# Fitting a nanobody to an ester cyclase

The target is an ester cyclase from Chloroflexota: MSNSTNKDVIKRFVTEVWNENKADVLDEILDPAYYDYSSEPRNREGLEHLLVIVNEAFPDHKTIIEEIVDEGDTVAVCETFCGTHSGPFRGIPASGKKFEVGRYRFFKVVNGKIVSHRGLLDLPALLRQIGADK

The starting binder is a 121-residue nanobody: EVQLVESGGGVVQPGGSLRLSCAASGFTLSGYRAYWYRQAAGIERELIARISKYGNTFYVDSVKGRFTISRDNSENTMYLQMNSLRAEDTGLYYCAALGYSPSSGRGRAYWGQGTLVTVSS

The site is mostly helical. It combines acidic target residues, including D24, E45, E48 and E56, with polar N21, H49 and N55 and hydrophobic V52. Numbering runs sequentially along each chain, without an antibody scheme.

Each candidate is compared with the template, the best design so far. All structures and binding outcomes here come from prediction, and none has been measured.

## CDR3 and CDR1

Binder G99, in CDR3, only grazes target E20 and N21. Does the G99->R candidate lose affinity? Yes, the predicted loss is large. No reliable bound arrangement emerges, perhaps because arginine needs room that glycine, with no side chain, does not.

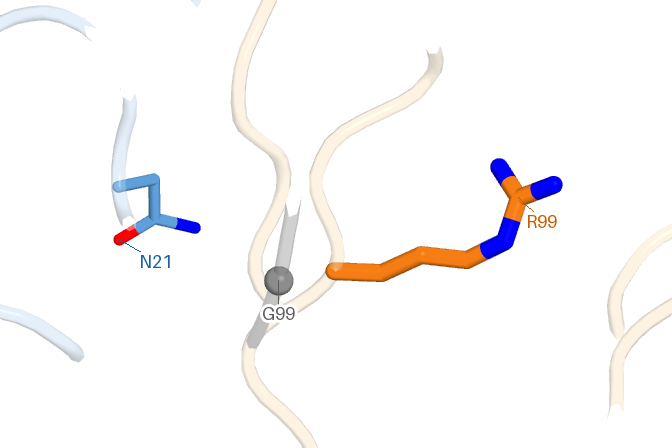
G99->R near target N21, with the old residue in gray, the new one in orange and the target's residues in blue. The close-ups each come from a single predicted structure, whose polar contacts are dashed; some don't hold up in repeat predictions, and the text doesn't count them.

Binder Y35, in CDR1, hydrogen-bonds to target E48 and rests against E48 and V52. How does Y35->V alter the interaction? It is predicted to weaken sharply. The complex cannot be placed with confidence, and valine is probably too short to span both partners.

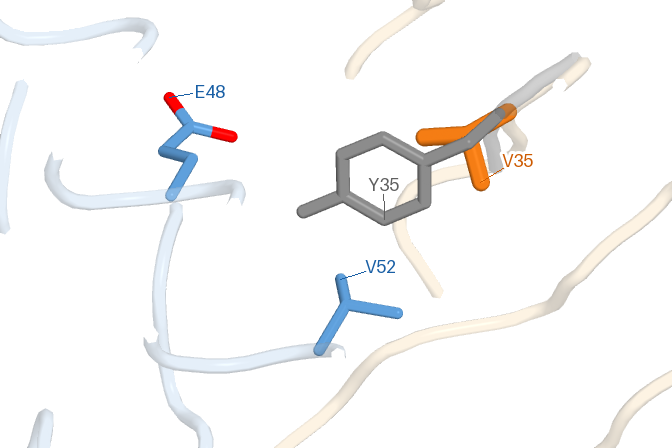
Y35->V laid onto the template's pose, with target E48 and V52.

## CDR2 and CDR1

Binder Y54, in CDR2, just brushes target D24. Were the binder to carry Y54->K, how would it fare? Better, by prediction, and this candidate becomes the template. Lysine also makes only glancing contact with D24, so the contacts do not explain the gain.

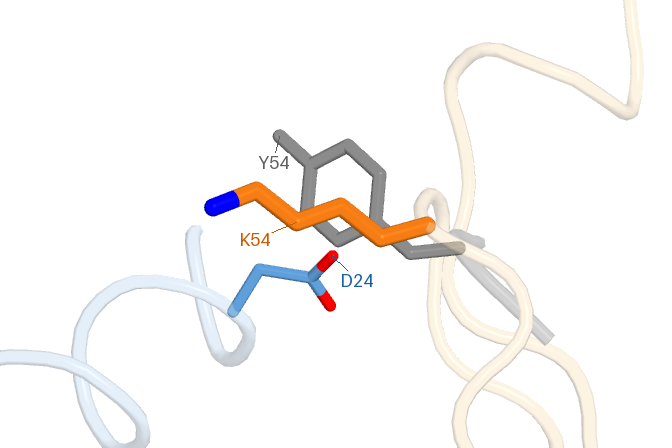
Y54->K beside target D24.

In this template, binder Y35 still bonds to target E48 and leans on V52. Does Y35->N improve or worsen binding? It greatly worsens predicted binding, leaving no dependable model of the complex. Asparagine can form hydrogen bonds, which suggests that polarity without tyrosine's reach is not enough.

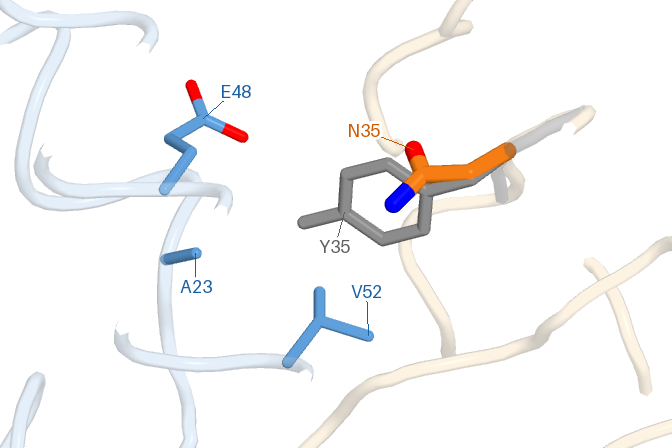
Y35->N laid onto the template's pose, with target A23, E48 and V52.

Does Y35->I, which replaces the same link to target E48 and V52, bind less well than the template? Yes, far less well in the prediction, and the binding mode is uncertain. Isoleucine offers hydrophobic bulk, but this position seems to need a long ring with a hydroxyl at its tip.

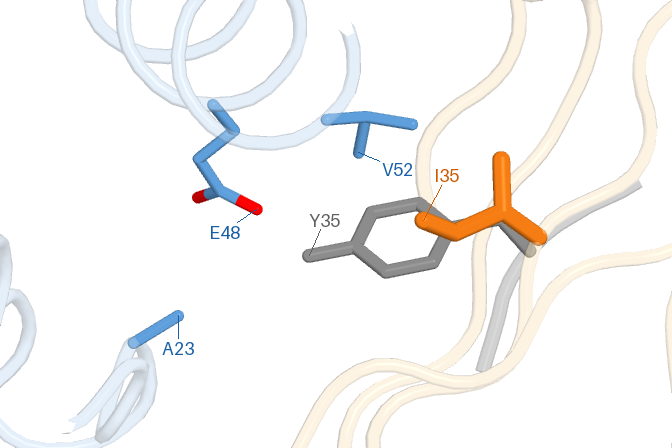
Y35->I with target A23, E48 and V52.

## CDR3 and CDR2

Binder L98 nestles against target N21, L51 and N55. Does L98->T cost affinity? Yes, a large drop is predicted, with no convincing docked structure. The shorter, more polar threonine probably cannot fill the space leucine occupies.

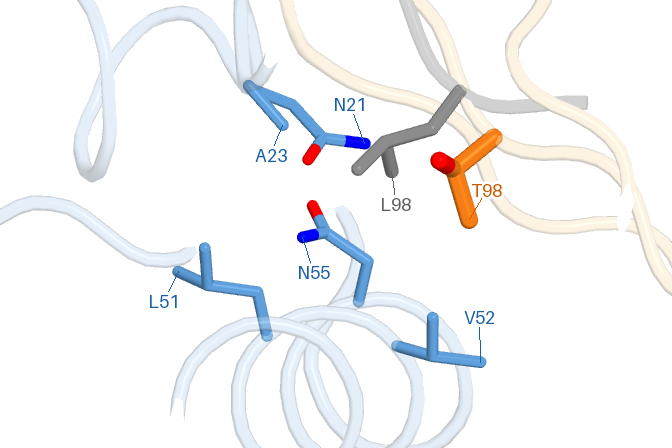
L98->T among target N21, A23, L51, V52 and N55.

Binder K54 sits at the fringe of target D24. What does K54->P do to the interaction? It leaves predicted binding about the same, and lysine stays. Proline also skims D24. Since an uncharged residue does as well, the earlier gain may owe more to removing tyrosine than to adding a positive charge.

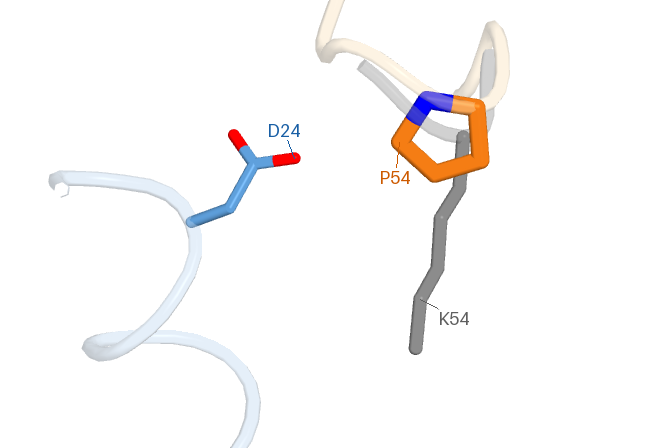
K54->P beside target D24.

## Along the CDR3 loop

Binder G107 shares a backbone-to-backbone hydrogen bond with target N19. How would a binder carrying G107->L fare? Much worse than the template, the prediction says, and it finds no trustworthy fit. Glycine may allow a backbone bend or a close approach that leucine cannot.

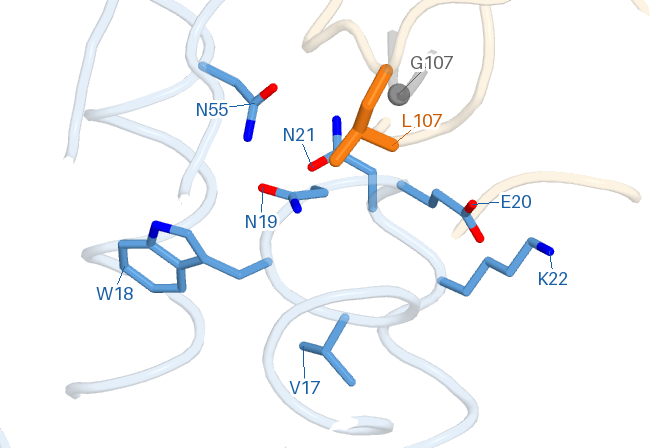
G107->L laid onto the template's pose, with target V17, W18, N19, E20, N21, K22 and N55.

Binder G99 lies lightly against target E20 and N21. Does G99->D help or hurt? It hurts predicted binding. The aspartate lands near the like charge of target D24, and contacts shift elsewhere: binder K53 gains a salt bridge to D24, while binder R33 leaves target A23. Repulsion may contribute, but positive arginine also fares badly here, so limited space is the likelier common cause.

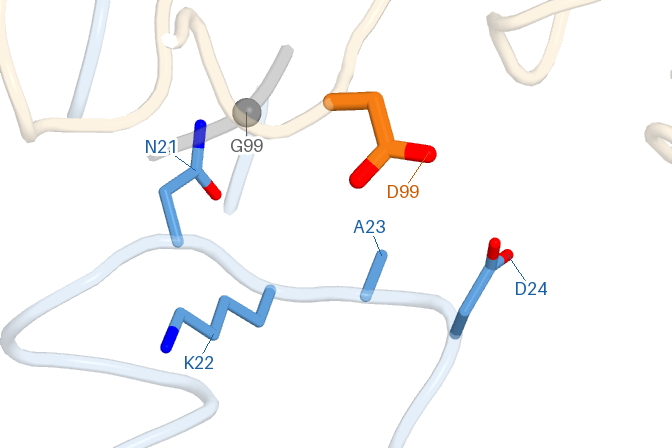
G99->D with target N21, K22, A23 and D24.

Binder R108 hydrogen-bonds to target N21 through its backbone. Does the R108->T candidate bind less well? No, it is predicted to bind about as well, and the template is unchanged. Threonine keeps the bond, as might be expected of a main-chain contact.

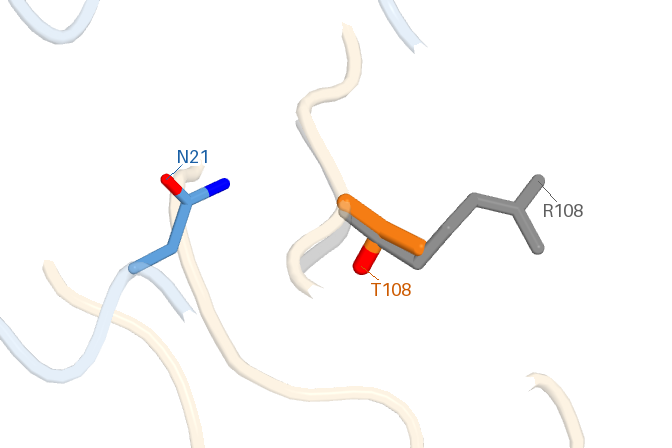
R108->T beside target N21.

Does R108->K, at that same backbone contact with target N21, lose affinity? No, predicted affinity is preserved, and arginine stays. The bond survives again, and binder R33 picks up packing against target D24. The side chain at binder position 108 appears to matter little.

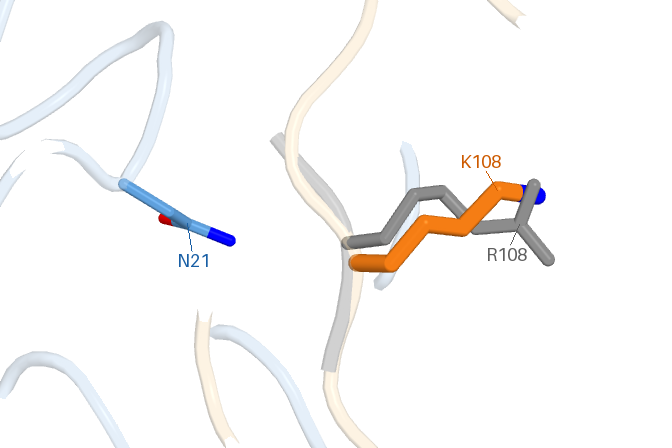
R108->K beside target N21.

Binder L98 touches target N21, L51 and N55. How does the mutation L98->I change the interaction? The modelled interaction is diminished. Isoleucine keeps target N21 but trades L51 and N55 for V52. Like threonine, it branches next to the backbone, so shape seems to count here as well as hydrophobicity.

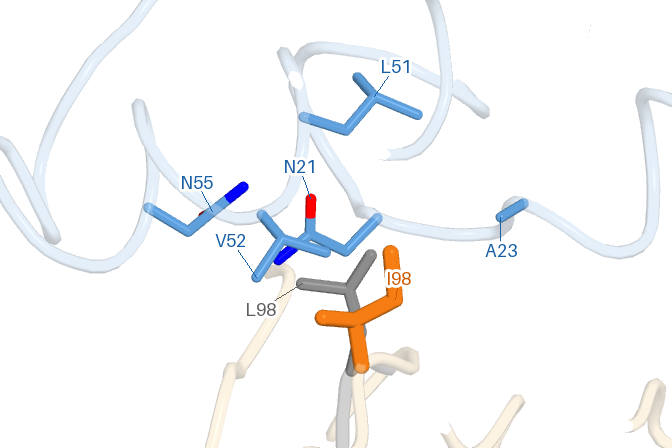
L98->I among target N21, A23, L51, V52 and N55.

Binder A109 rests on target N55. With A109->V, how would the binder compare with the template? It is predicted to do better, and the mutation is carried forward. Valine reaches both N55 and E56 of the target, and this extra coverage may explain the gain.

The wider interface shifts too. Binder L47 and V60 meet target E45, and binder N56 hydrogen-bonds to target D27. Meanwhile binder Y37 leaves target V52, and binder R45 and R50 lose their salt bridges to target E56 and E45, respectively.

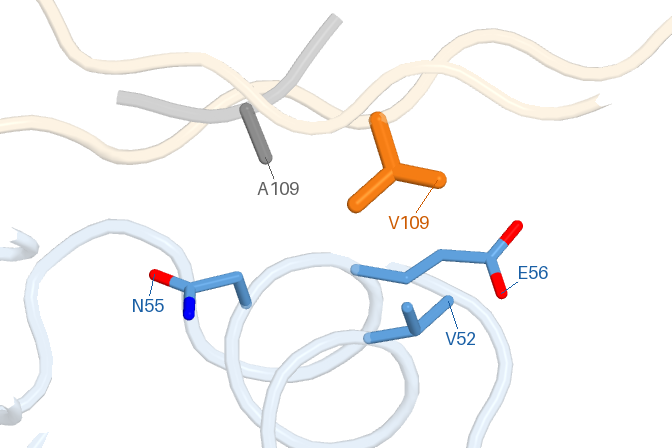
A109->V with target V52, N55 and E56.

## Along CDR2

Binder S52 makes only faint contact with target D24 and D27. Does S52->D improve or worsen binding? Predicted binding is far worse. The aspartate finds no stable partner, plausibly because its acidic neighbours repel it. Although those salt bridges from binder R45 and R50 return, binder N56, V60 and L98 lose their respective contacts with target D27, E45 and L51.

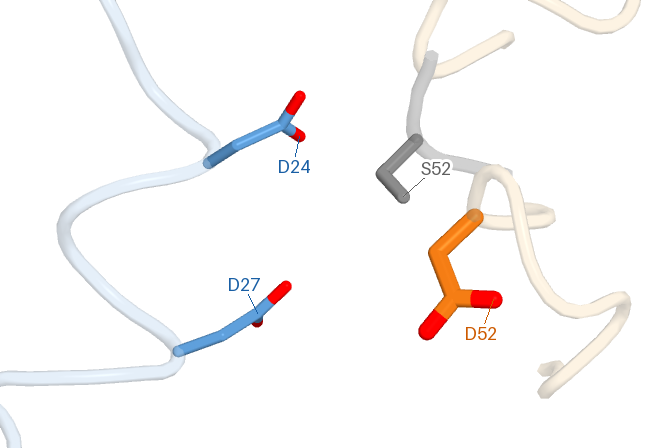
S52->D with target D24 and D27.

Does S52->K, replacing the same serine beside target D24 and D27, bind less well than the template? Yes, by a wide predicted margin. Lysine does form a salt bridge with D27, but it also approaches positive target R44, and the same contacts of binder N56, V60 and L98 disappear. With both charges faring poorly, serine's small size and neutrality look like its real assets.

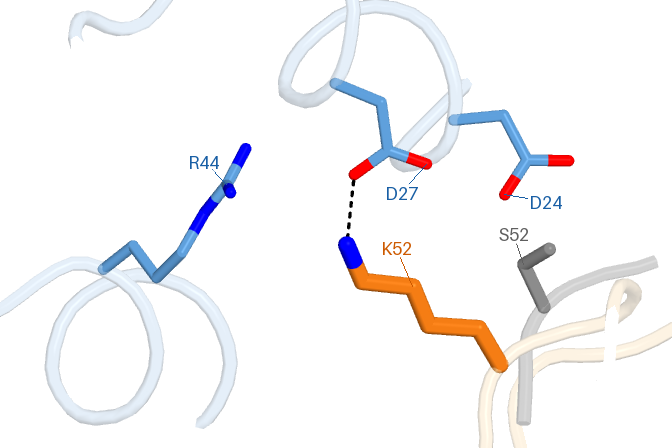
S52->K with target D24, D27 and R44.

Binder F58 lies against target R44 and E45. Does the F58->L candidate lose affinity? No, it gains predicted affinity and becomes the template. Leucine touches the same residues, so the contacts give no clear reason. A smaller, more flexible side chain may settle better along their aliphatic stems.

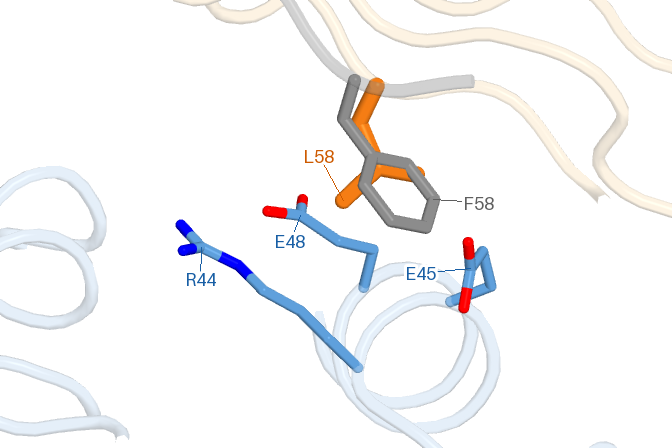
F58->L with target R44, E45 and E48.

## The base of CDR3

Binder V109 covers target N55 and E56. How does V109->T affect the interaction? It is predicted to weaken, so valine stays. Threonine keeps the E56 contact and hydrogen-bonds to N55, while binder L98 gains contact with target V52. The two side chains are similar in shape, so the new bond may not repay the cost of pulling a hydroxyl out of water.

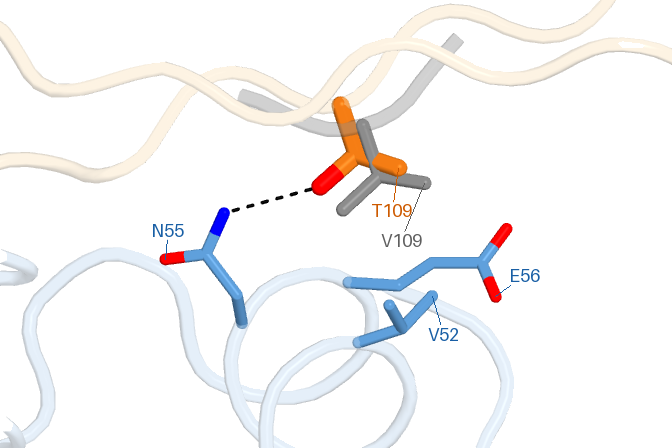
V109->T with target V52, N55 and E56.

## The whole interface

The best design in the series carries Y54->K, A109->V and F58->L. It is predicted to bind far better than the starting nanobody, and its interface is modelled with confidence.

Its sequence is: EVQLVESGGGVVQPGGSLRLSCAASGFTLSGYRAYWYRQAAGIERELIARISKKGNTLYVDSVKGRFTISRDNSENTMYLQMNSLRAEDTGLYYCAALGYSPSSGRGRVYWGQGTLVTVSS

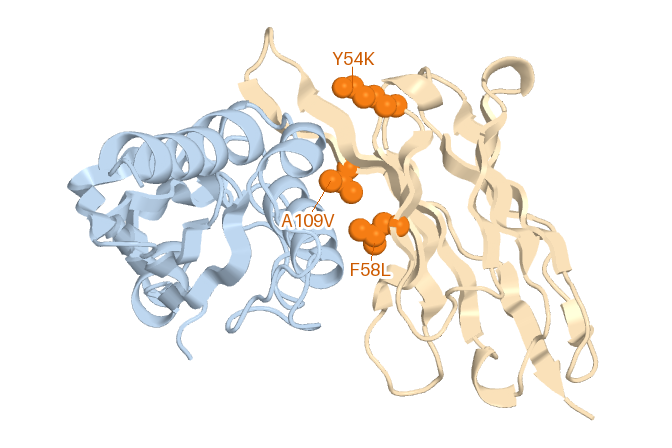
The final complex, with the target in pale blue, the binder in pale orange and the side chains that differ from the start as orange spheres.

Against this target, the predictions favor tyrosine at binder position 35, spanning target E48 and V52, and leucine at 98, fitted against target L51 and N55. They prefer valine at binder 109 and leucine at 58. Around these, binder R33 and R50 pair with target acids, while binder Y37 and W111 hydrogen-bond to target H49 and E56, though no candidate tests those positions.

The predictions also favor keeping the small residues small: glycine at binder 99 and 107, and serine at 52. Binder position 108 tolerates threonine or lysine, and 54 does about equally well with lysine or proline. What they advise against is shortening binder Y35, branching 98 next to the backbone, making 109 polar, or putting a bulky positive residue at 52 or 99 simply because the target site is acidic.